User: How does an antibody grip a mostly helical surface crowded with arginines and lysines, with glutamates scattered among them? The target is a Streptomyces protein containing a group II intron maturase-specific domain.

Target: MSKEALKRLSAEVRSWHLHTRADLSFVDLARWVNPRVAGWMQYYGRFRRSGLDPLLTRINAYLVRWIRKKYERLRAKRKAIAKMGEIAKRYPRMFAHWPWTVTLAW

Starting Fv: VH: EVQLEESGGGLVTPGGSLRLSCAASGYTISSYDMSWVRQTPEKRLEWVAFIHKDEGDTSYPDTVKGRFTISRDDAKNTLYLQMSSLQSEDTAMYYCTRDGDDAMDYWGRGTTLTVSS VL: QAVVTQESALTTSPGETVTLTCRSSTGAVTDDNDPNWVQEKPDHLFTGLIGAKNKRLAGVPVRFSGSLIGGKAALTITGAQTEDEAIYFCALDIDSRDVFGGGTKLTVL

In silico complex, binder last:
Amino acid sequence: MSKEALKRLSAEVRSWHLHTRADLSFVDLARWVNPRVAGWMQYYGRFRRSGLDPLLTRINAYLVRWIRKKYERLRAKRKAIAKMGEIAKRYPRMFAHWPWTVTLAW
Amino acid sequence: EVQLEESGGGLVTPGGSLRLSCAASGYTISSYDMSWVRQTPEKRLEWVAFIHKDEGDTSYPDTVKGRFTISRDDAKNTLYLQMSSLQSEDTAMYYCTRDGDDAMDYWGRGTTLTVSS
Amino acid sequence: QAVVTQESALTTSPGETVTLTCRSSTGAVTDDNDPNWVQEKPDHLFTGLIGAKNKRLAGVPVRFSGSLIGGKAALTITGAQTEDEAIYFCALDIDSRDVFGGGTKLTVL
């Protein structure tokens, strides 16, 4: 995976503004994100999936920000991270990339 | 009156392990999120562990992730911090906190951990 | 790496108004940084004062208030009392981490 491709995909993820979409449910976010990210995992992850780690970690960081914005009682990052871990244990495939990020930090 | 009392601190050599306890009284810990915060010898405060009141989900900063485990026993109204692979940087006073929706509102008096060779 | 900076020490007198500040190395402090304030009295007696959105916590005297002033978080004590002599820490959520300041020692003479 080239540095140019990673930069392009990172800019794409930033343009989604996931953290501002408190009007959507977490399931709705996954339905929008998954087709795009699954395609990237298939195309760029064929030979060396670790090359996607920075991108997938960034997507998870946006999801944590979304939780903090949507739920007032979870606005502290420590609480939002714990909640994201709970959801990922219960629904490990809600996001297509979660099986690949089981060892990544949130 | 809400009270938190930490215990189990002591002197440990690098690489060692220790478990801290925090006995709560005046409220039921099952109704609140709880955290551990440490104060280094340089007087810096650092959050080190969080546990949710429901389901027991946890979070940690990268500096301690994989080495520290927060847990609780609701029947004993007690919070724990299991620490392993301790390093000199872990030397601090460790405080148990009630982690309310808006802030950590109640703190214990702390217990001292010293990691020294 | 983000740093939160507070005055190291301030001196005031009973009845005076004093303001402690909390600055971020990464930019202006806003409500998204969730400023909060904790008081330390001798011996290691920590008490939460001000939480998210400048909410005064239960049991905290009304003379304590939080605000945003000039791109900093601020703790104001209106009519300081001798029992307010303490160390005051702020914490900011910066880059998705809780970062504490070094604390301000307030002396009330």
């Amino acid at each position: 995976m080239s540095k140019e491709a990673l930069k392009r995909l990172s800019a794409e993820v930033r343009s989604w503004h996931l953290h501002t979409r408190a009007d959507l449910s977490f399931v709705d976010l996954a339905r929008w994100v998954n087709p795009r990210v699954a395609g990237w995992m298939q195309y760029y992850g064929r030979f060396r999936r670790s090359g996607l780690d920075p991108l997938l970690t960034r997507i998870n960081a946006y999801l944590v920000r979304w939780i903090r914005k949507k739920y007032e009682r979870l606005r502290a990052k420590r609480k939002a991270i714990a909640k994201m871990g709970e959801i990922a244990k219960r629904y490990p495939r809600m996001f297509a990339h979660w099986p690949w990020t089981v060892t990544l930090a949130w | 009156e809400v009270q938190l009392e930490e215990s189990g601190g002591g002197l440990v050599t690098p690489g060692g392990s220790l478990r801290l306890s925090c006995a709560a009284s005046g409220y039921t810990i099952s109704s609140y999120d709880m955290s551990w915060v440490r104060q280094t010898p340089e007087k810096r405060l650092e959050w080190v562990a969080f546990i949710h009141k429901d389901e027991g989900d946890t979070s940690y900063p990268d500096t301690v992730k994989g080495r520290f485990t927060i847990s609780r026993d609701d029947a004993k109204n007690t919070l724990y911090l299991q620490m392993s692979s301790l390093q000199s940087e872990d030397t601090a006073m460790y405080y148990c906190t009630r982690d309310g929706d808006d802030a950590m509102d109640y703190w214990g008096r702390g217990t001292t951990l010293t990691v020294s060779s | 790496q983000a740093v939160v900076t507070q005055e190291s020490a301030l001196t005031t007198s009973p009845g005076e108004t004093v303001t402690l500040t909390c600055r971020s190395s990464t930019g202006a402090v806003t409500d998204d940084n969730d400023p909060n304030w904790v008081q330390e009295k001798p011996d290691h007696l920590f008490t939460g004062l001000i939480g998210a959105k400048n909410k005064r916590l239960a049991g905290v005297p009304v003379r304590f208030s939080g605000s945003l002033i000039g791109g900093k978080a601020a703790l104001t004590i209106t009519g300081a009392q001798t029992e307010d002599e303490a160390i005051y820490f702020c914490a900011l959520d910066i880059d998705s981490r809780d970062v504490f300041g070094g604390g301000t020692k307030l002396t009330v003479l």

Advisor: It must accommodate both charges and the long, greasy stems of those side chains. All structures and binding effects here come from computation, not experiment. Numbering is sequential along each chain; H: and L: mark the antibody's heavy and light chains, and unprefixed residues are the target's.

User: The first candidate combines H:Phe50Tyr, H:Asp57Glu and L:Asp32Gly. In CDR-H2, H:Phe50 rests against Arg78, Lys79 and Ala82, and H:Asp57 against Ala82 and Glu86. In CDR-L1, L:Asp32 pairs with Lys69.

Advisor: The set is predicted to be strongly deleterious, with no reliable pose. Glycine cannot form the salt bridge, and tyrosine may crowd the helix, but their effects are inseparable.

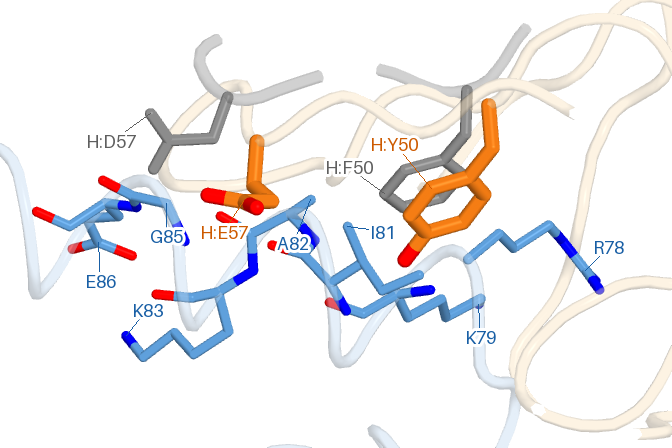
H:Asp57Glu and H:Phe50Tyr overlaid on the earlier pose near Arg78, Lys79, Ala82 and Glu86, with old side chains gray, new ones orange and target residues blue. These views use one predicted model apiece and draw its polar contacts as dashes; some don't hold up in repeat predictions, and the text doesn't count them.

User: What about H:Phe50Met and L:Asp32Ser with H:Asp99Leu? H:Asp99, in CDR-H3, forms salt bridges with Arg78 and Lys79.

Advisor: These too are predicted to be strongly deleterious, leaving the placement uncertain. Removing two acids that meet basic residues is a plausible cause.

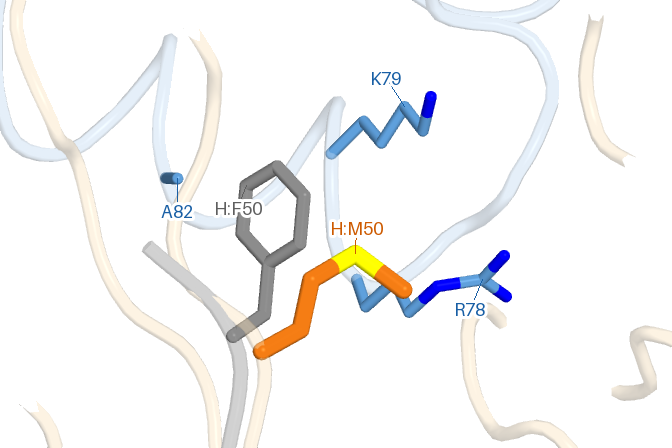
H:Phe50Met overlaid on the earlier pose beside Arg78, Lys79 and Ala82.

User: And H:Asp99Asn with H:Thr58Ile and L:Ala52Met? H:Thr58 in CDR-H2 grazes Ala82; L:Ala52 in CDR-L2 grazes Arg75.

Advisor: The prediction is sharply deleterious, without a dependable complex. Asparagine keeps aspartate's shape but not its charge, which may matter, as may the added bulk elsewhere.

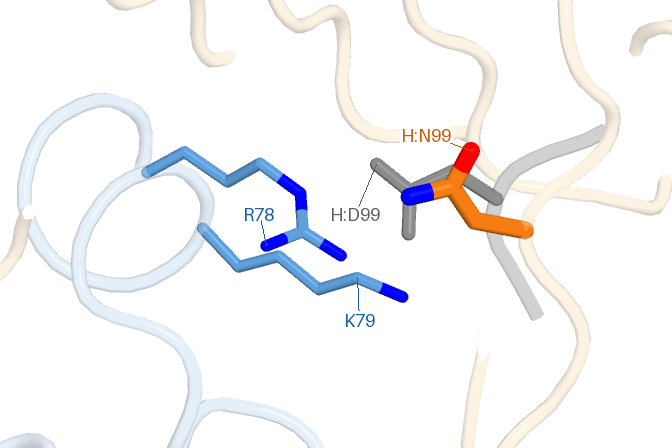
H:Asp99Asn overlaid on the earlier pose beside Arg78 and Lys79.

User: What does L:Ser96Thr do? This CDR-L3 serine lies against Lys77 and hydrogen-bonds to it through its own backbone.

Advisor: It is predicted to be beneficial and becomes the current lead. Threonine only brushes Lys77, Ile81 and Trp106, so the contacts do not readily explain the gain.

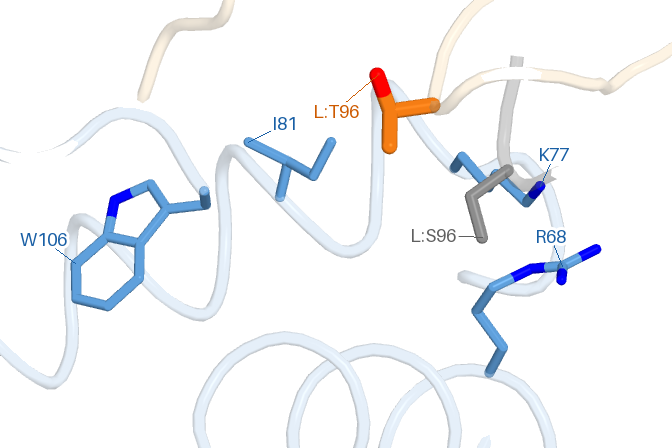
L:Ser96Thr with Lys77, Ile81 and Trp106.

User: Next is H:Asp57Ser, where the aspartate touches Ala82 and the similarly charged Glu86.

Advisor: A beneficial effect is predicted, and the mutation joins the current lead. Serine still packs against both residues, probably relieving the repulsion between acids.

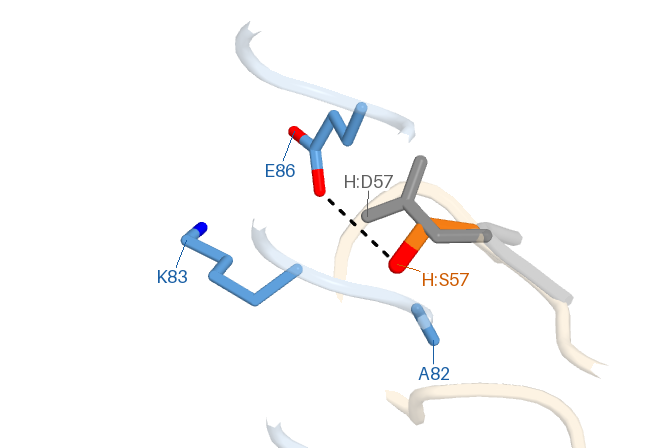
H:Asp57Ser with Ala82, Lys83 and Glu86.

User: Consider H:Thr58Leu, L:Lys53Asn and L:Asp98Asn. Besides the threonine's light touch on Ala82, L:Lys53 in CDR-L2 pairs with Glu72 and lies against Arg75, while L:Asp98 in CDR-L3 pairs with Arg78.

Advisor: Together they are predicted to be highly deleterious, and no convincing pose emerges. Losing two charge pairs could account for it.

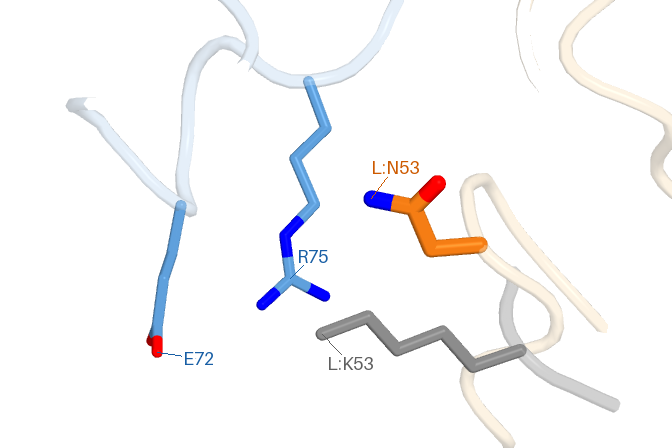
L:Lys53Asn with Glu72 and Arg75.

User: Suppose we take H:Thr58Met, H:Asp99Glu and L:Lys53Glu, at the positions facing Ala82, Arg78/Lys79 and Glu72, respectively?

Advisor: That combination is predicted to be severely deleterious, with no trustworthy placement. Putting an acid opposite Glu72 is a suspect, though it is not tested alone.

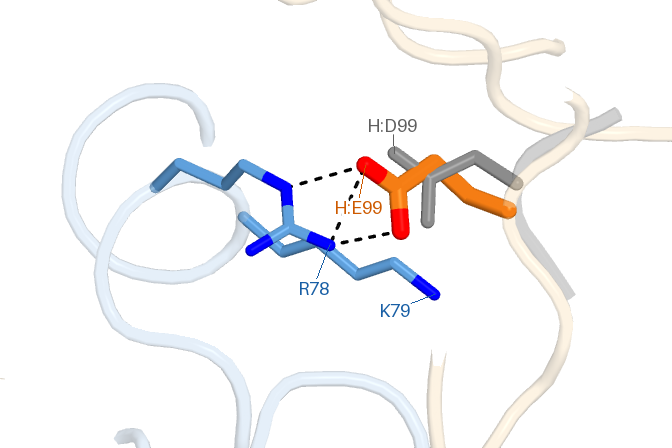
H:Asp99Glu with Arg78 and Lys79.

User: How does H:Asp33Tyr fare alone? The CDR-H1 aspartate forms a salt bridge with Lys79.

Advisor: This single mutation is predicted to be strongly deleterious, and the pose becomes unreliable. A bulky, neutral ring probably cannot replace a compact acid beside that lysine.

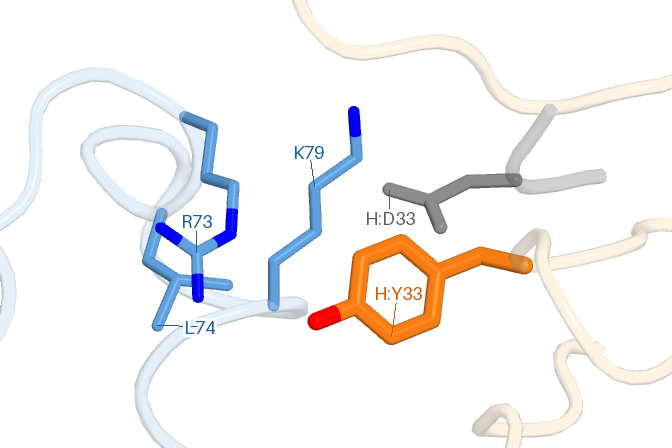
H:Asp33Tyr with Arg73, Leu74 and Lys79.

User: H:Lys53, in CDR-H2, sits near Arg73, positive against positive. What happens with H:Lys53Asp?

Advisor: It is predicted to be deleterious. The aspartate finds no lasting partner, so reversing the charge yields no salt bridge. The contacts leave the penalty unexplained.

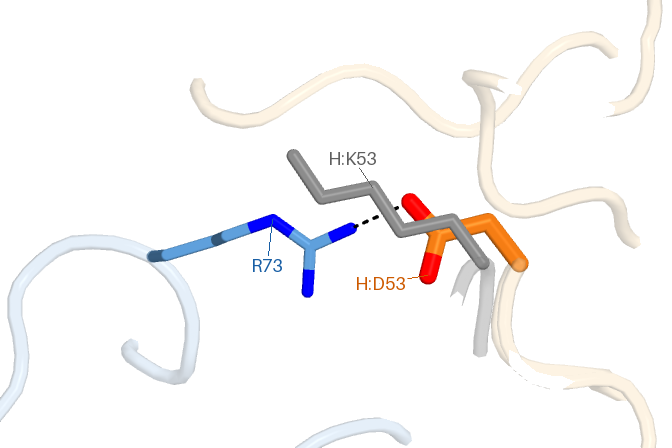
H:Lys53Asp with Arg73.

User: And L:Asp34Leu? That CDR-L1 aspartate both pairs with and packs against Arg75.

Advisor: The mutation is predicted to be neutral and is not kept. Leucine packs against Arg75 and Ala76, while L:Lys53 loses its packing on Arg75. Nonpolar contact may offset the missing salt bridge.

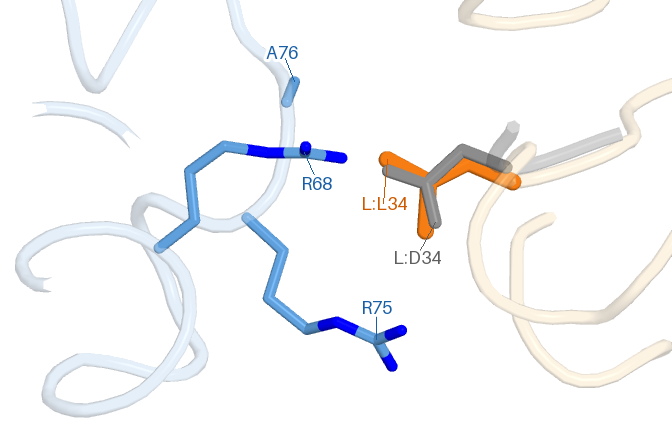
L:Asp34Leu with Arg68, Arg75 and Ala76.

User: What of H:Ser57Asn, where serine rests on Ala82 and Glu86?

Advisor: Here the prediction is deleterious. Asparagine keeps both contacts and adds a hydrogen bond to Glu86, and H:Asp99 gains packing on Lys79. Those gains do not explain the result; perhaps the position prefers a smaller side chain.

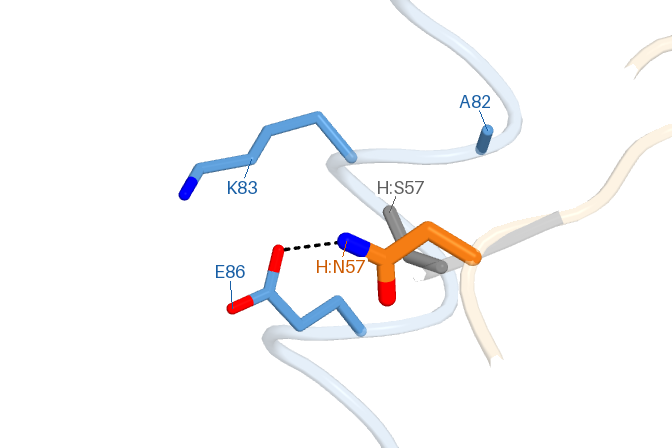
H:Ser57Asn with Ala82, Lys83 and Glu86.

User: Take H:Ser59Gly, L:Asp32Gln and L:Asp34Glu. H:Ser59 in CDR-H2 hydrogen-bonds to Arg78's backbone and touches Ile81 and Ala82. L:Asp32's backbone now bonds to Arg68, and L:Asp34 pairs with Arg75.

Advisor: The trio is predicted to be strongly deleterious, with no credible pose. Glycine removes the serine's hydroxyl and packing, but the longer light-chain residues could also contribute.

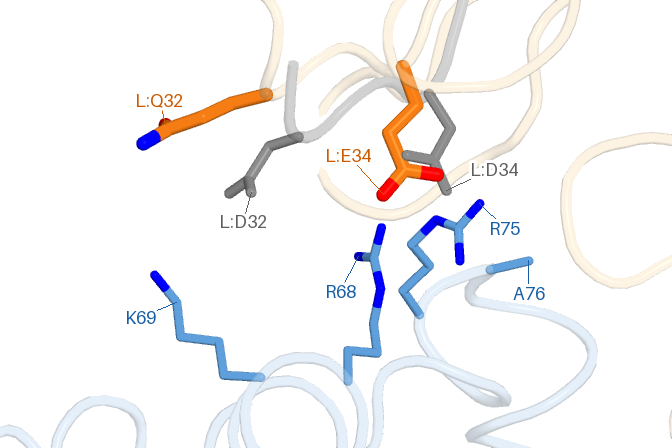
L:Asp34Glu and L:Asp32Gln with Arg68, Lys69, Arg75 and Ala76.

User: How about H:Ile29Phe, H:His52Asn and H:Asp99Glu? H:Ile29 in CDR-H1 has no steady contact. H:His52 in CDR-H2 bonds to Lys79's backbone and touches Lys79 and Ala82, while H:Asp99 bridges Arg78 and Lys79.

Advisor: Overall they are predicted to be neutral, so the current lead stands. Neither H:Phe29 nor H:Asn52 holds a contact. H:Glu99 packs against both basic residues but pairs only with Arg78, suggesting a longer acid is tolerable in this setting.

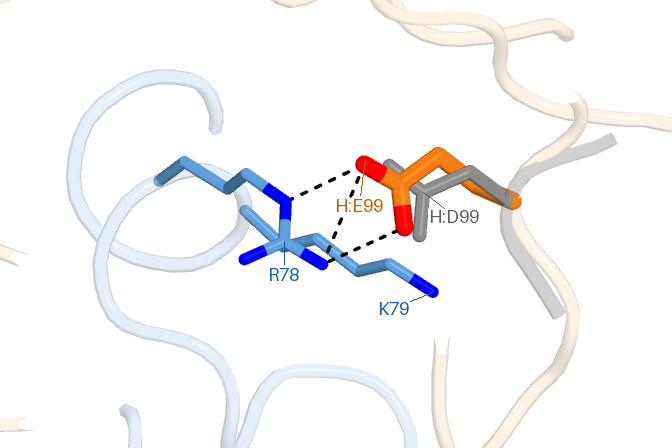
H:Asp99Glu with Arg78 and Lys79.

User: Now H:His52Asn comes with L:Asp31Leu and L:Lys53Arg. The histidine contacts Lys79 and Ala82, L:Asp31 in CDR-L1 skims Arg75, and L:Lys53 meets Glu72 and Arg75.

Advisor: This candidate is predicted to be beneficial, and all three mutations enter the current lead. H:Asn52 has no steady contact, L:Leu31 still skims Arg75, L:Arg53 keeps lysine's partners, and H:Asp99 gains packing on Lys79. Arginine's broad charged group may suit Glu72, but no mutation can be credited individually.

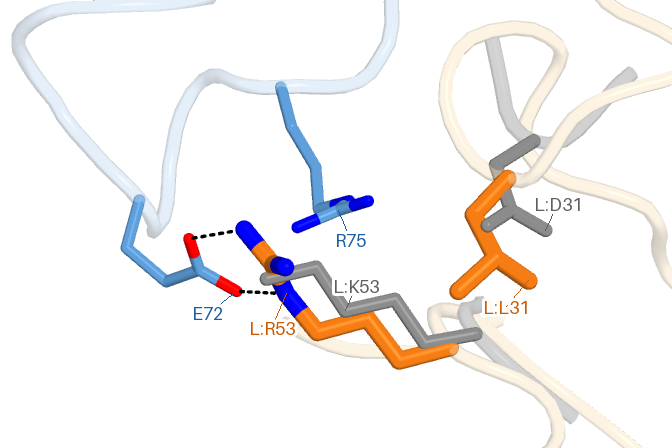
L:Lys53Arg and L:Asp31Leu with Glu72 and Arg75.

User: What if L:Asp98Glu lengthens the acid that pairs with Arg78?

Advisor: A neutral result is predicted, and aspartate stays. The salt bridge survives, H:Asp101 gains one with Arg73, and L:Asp34 loses packing on Arg75. Either acid seems able to reach Arg78.

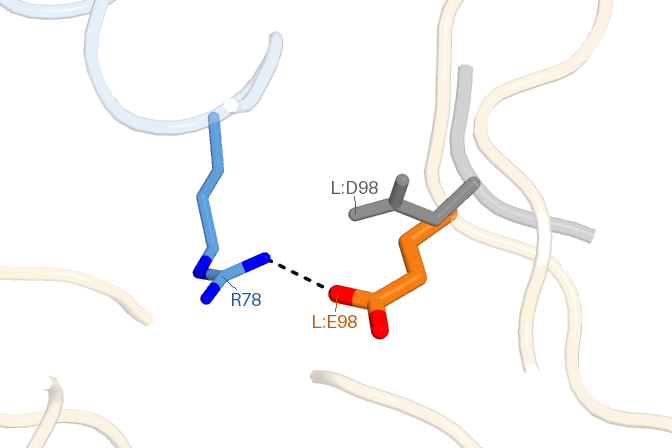
L:Asp98Glu with Arg78.

User: Does H:Lys53Asp behave differently in the current lead, where the lysine still neighbors Arg73?

Advisor: Again it is predicted to be deleterious. Aspartate scarcely reaches Arg73. H:Asn52 and H:Ser57 gain hydrogen bonds to Glu86, but H:Asp54 also approaches that acid, and L:Ala52 loses packing on Arg75. The loop may shift unfavorably.

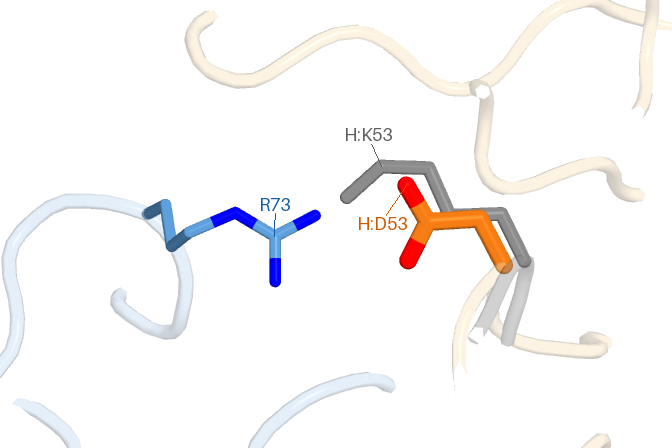
H:Lys53Asp beside Arg73.

User: And H:Asp33Tyr, H:Asp99Glu and L:Asp98Glu together? H:Asp33 now pairs with Arg73 and Lys79, H:Asp99 with Arg78 and Lys79, and L:Asp98 with Arg78.

Advisor: They are predicted to be strongly deleterious, leaving no reliable pose. Tyrosine is the likeliest cause, since it has that effect alone and each glutamate appears in a neutral candidate.

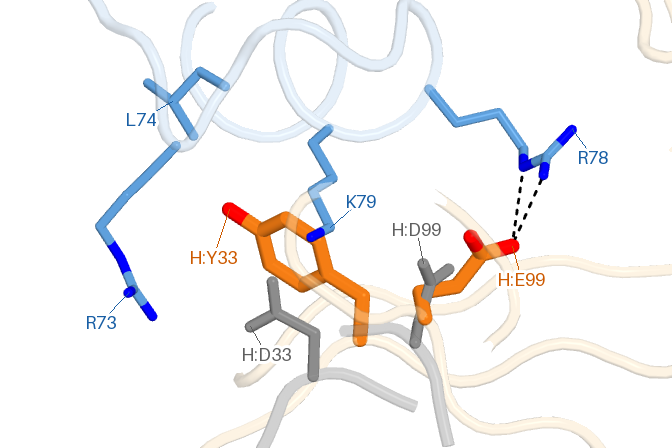
H:Asp99Glu and H:Asp33Tyr with Arg73, Arg78 and Lys79.

User: Which design is best overall?

Advisor: The one carrying H:His52Asn, H:Asp57Ser, L:Asp31Leu, L:Lys53Arg and L:Ser96Thr. It is predicted to be far better than the start, with a confidently modelled interface.

Final Fv: VH: EVQLEESGGGLVTPGGSLRLSCAASGYTISSYDMSWVRQTPEKRLEWVAFINKDEGSTSYPDTVKGRFTISRDDAKNTLYLQMSSLQSEDTAMYYCTRDGDDAMDYWGRGTTLTVSS VL: QAVVTQESALTTSPGETVTLTCRSSTGAVTLDNDPNWVQEKPDHLFTGLIGARNKRLAGVPVRFSGSLIGGKAALTITGAQTEDEAIYFCALDIDTRDVFGGGTKLTVL

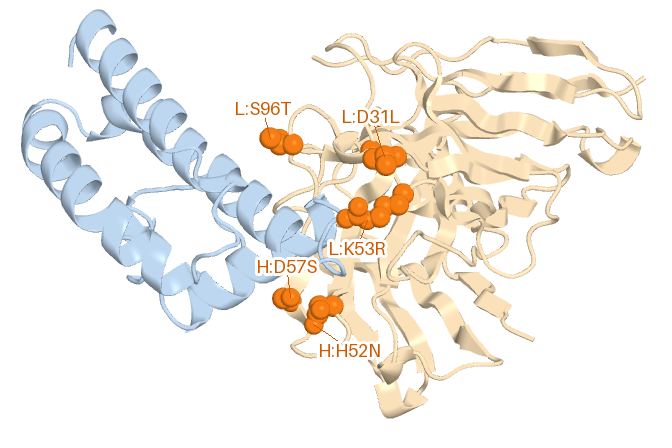
The final complex, with the target pale blue, the binder pale orange and mutated side chains as orange spheres.

User: What does this target want from a binder?

Advisor: The predictions favor acids around Arg78 and Lys79, at H:33, H:99 and L:98, with H:Trp47, H:Phe50 and H:Met104 packing alongside and H:Ser59 bonding to Arg78's backbone. L:Asp32, L:Asp34 and L:Asp93 serve the basic patch of Arg68, Lys69, Arg75 and Lys77, although L:34 also accepts leucine. Evidence for several of these positions comes only from combined mutations or modelled contacts.

The target's acids call for different partners: a positive residue at L:53 opposite Glu72, and a small, neutral serine at H:57 beside Glu86. Threonine is favored at L:96.

The predictions argue against tyrosine at H:33, aspartate at H:53, aspartate or asparagine at H:57, and removing several charge pairs at once. Even on this basic surface, an extra acid or hydrogen bond does not guarantee better predicted binding.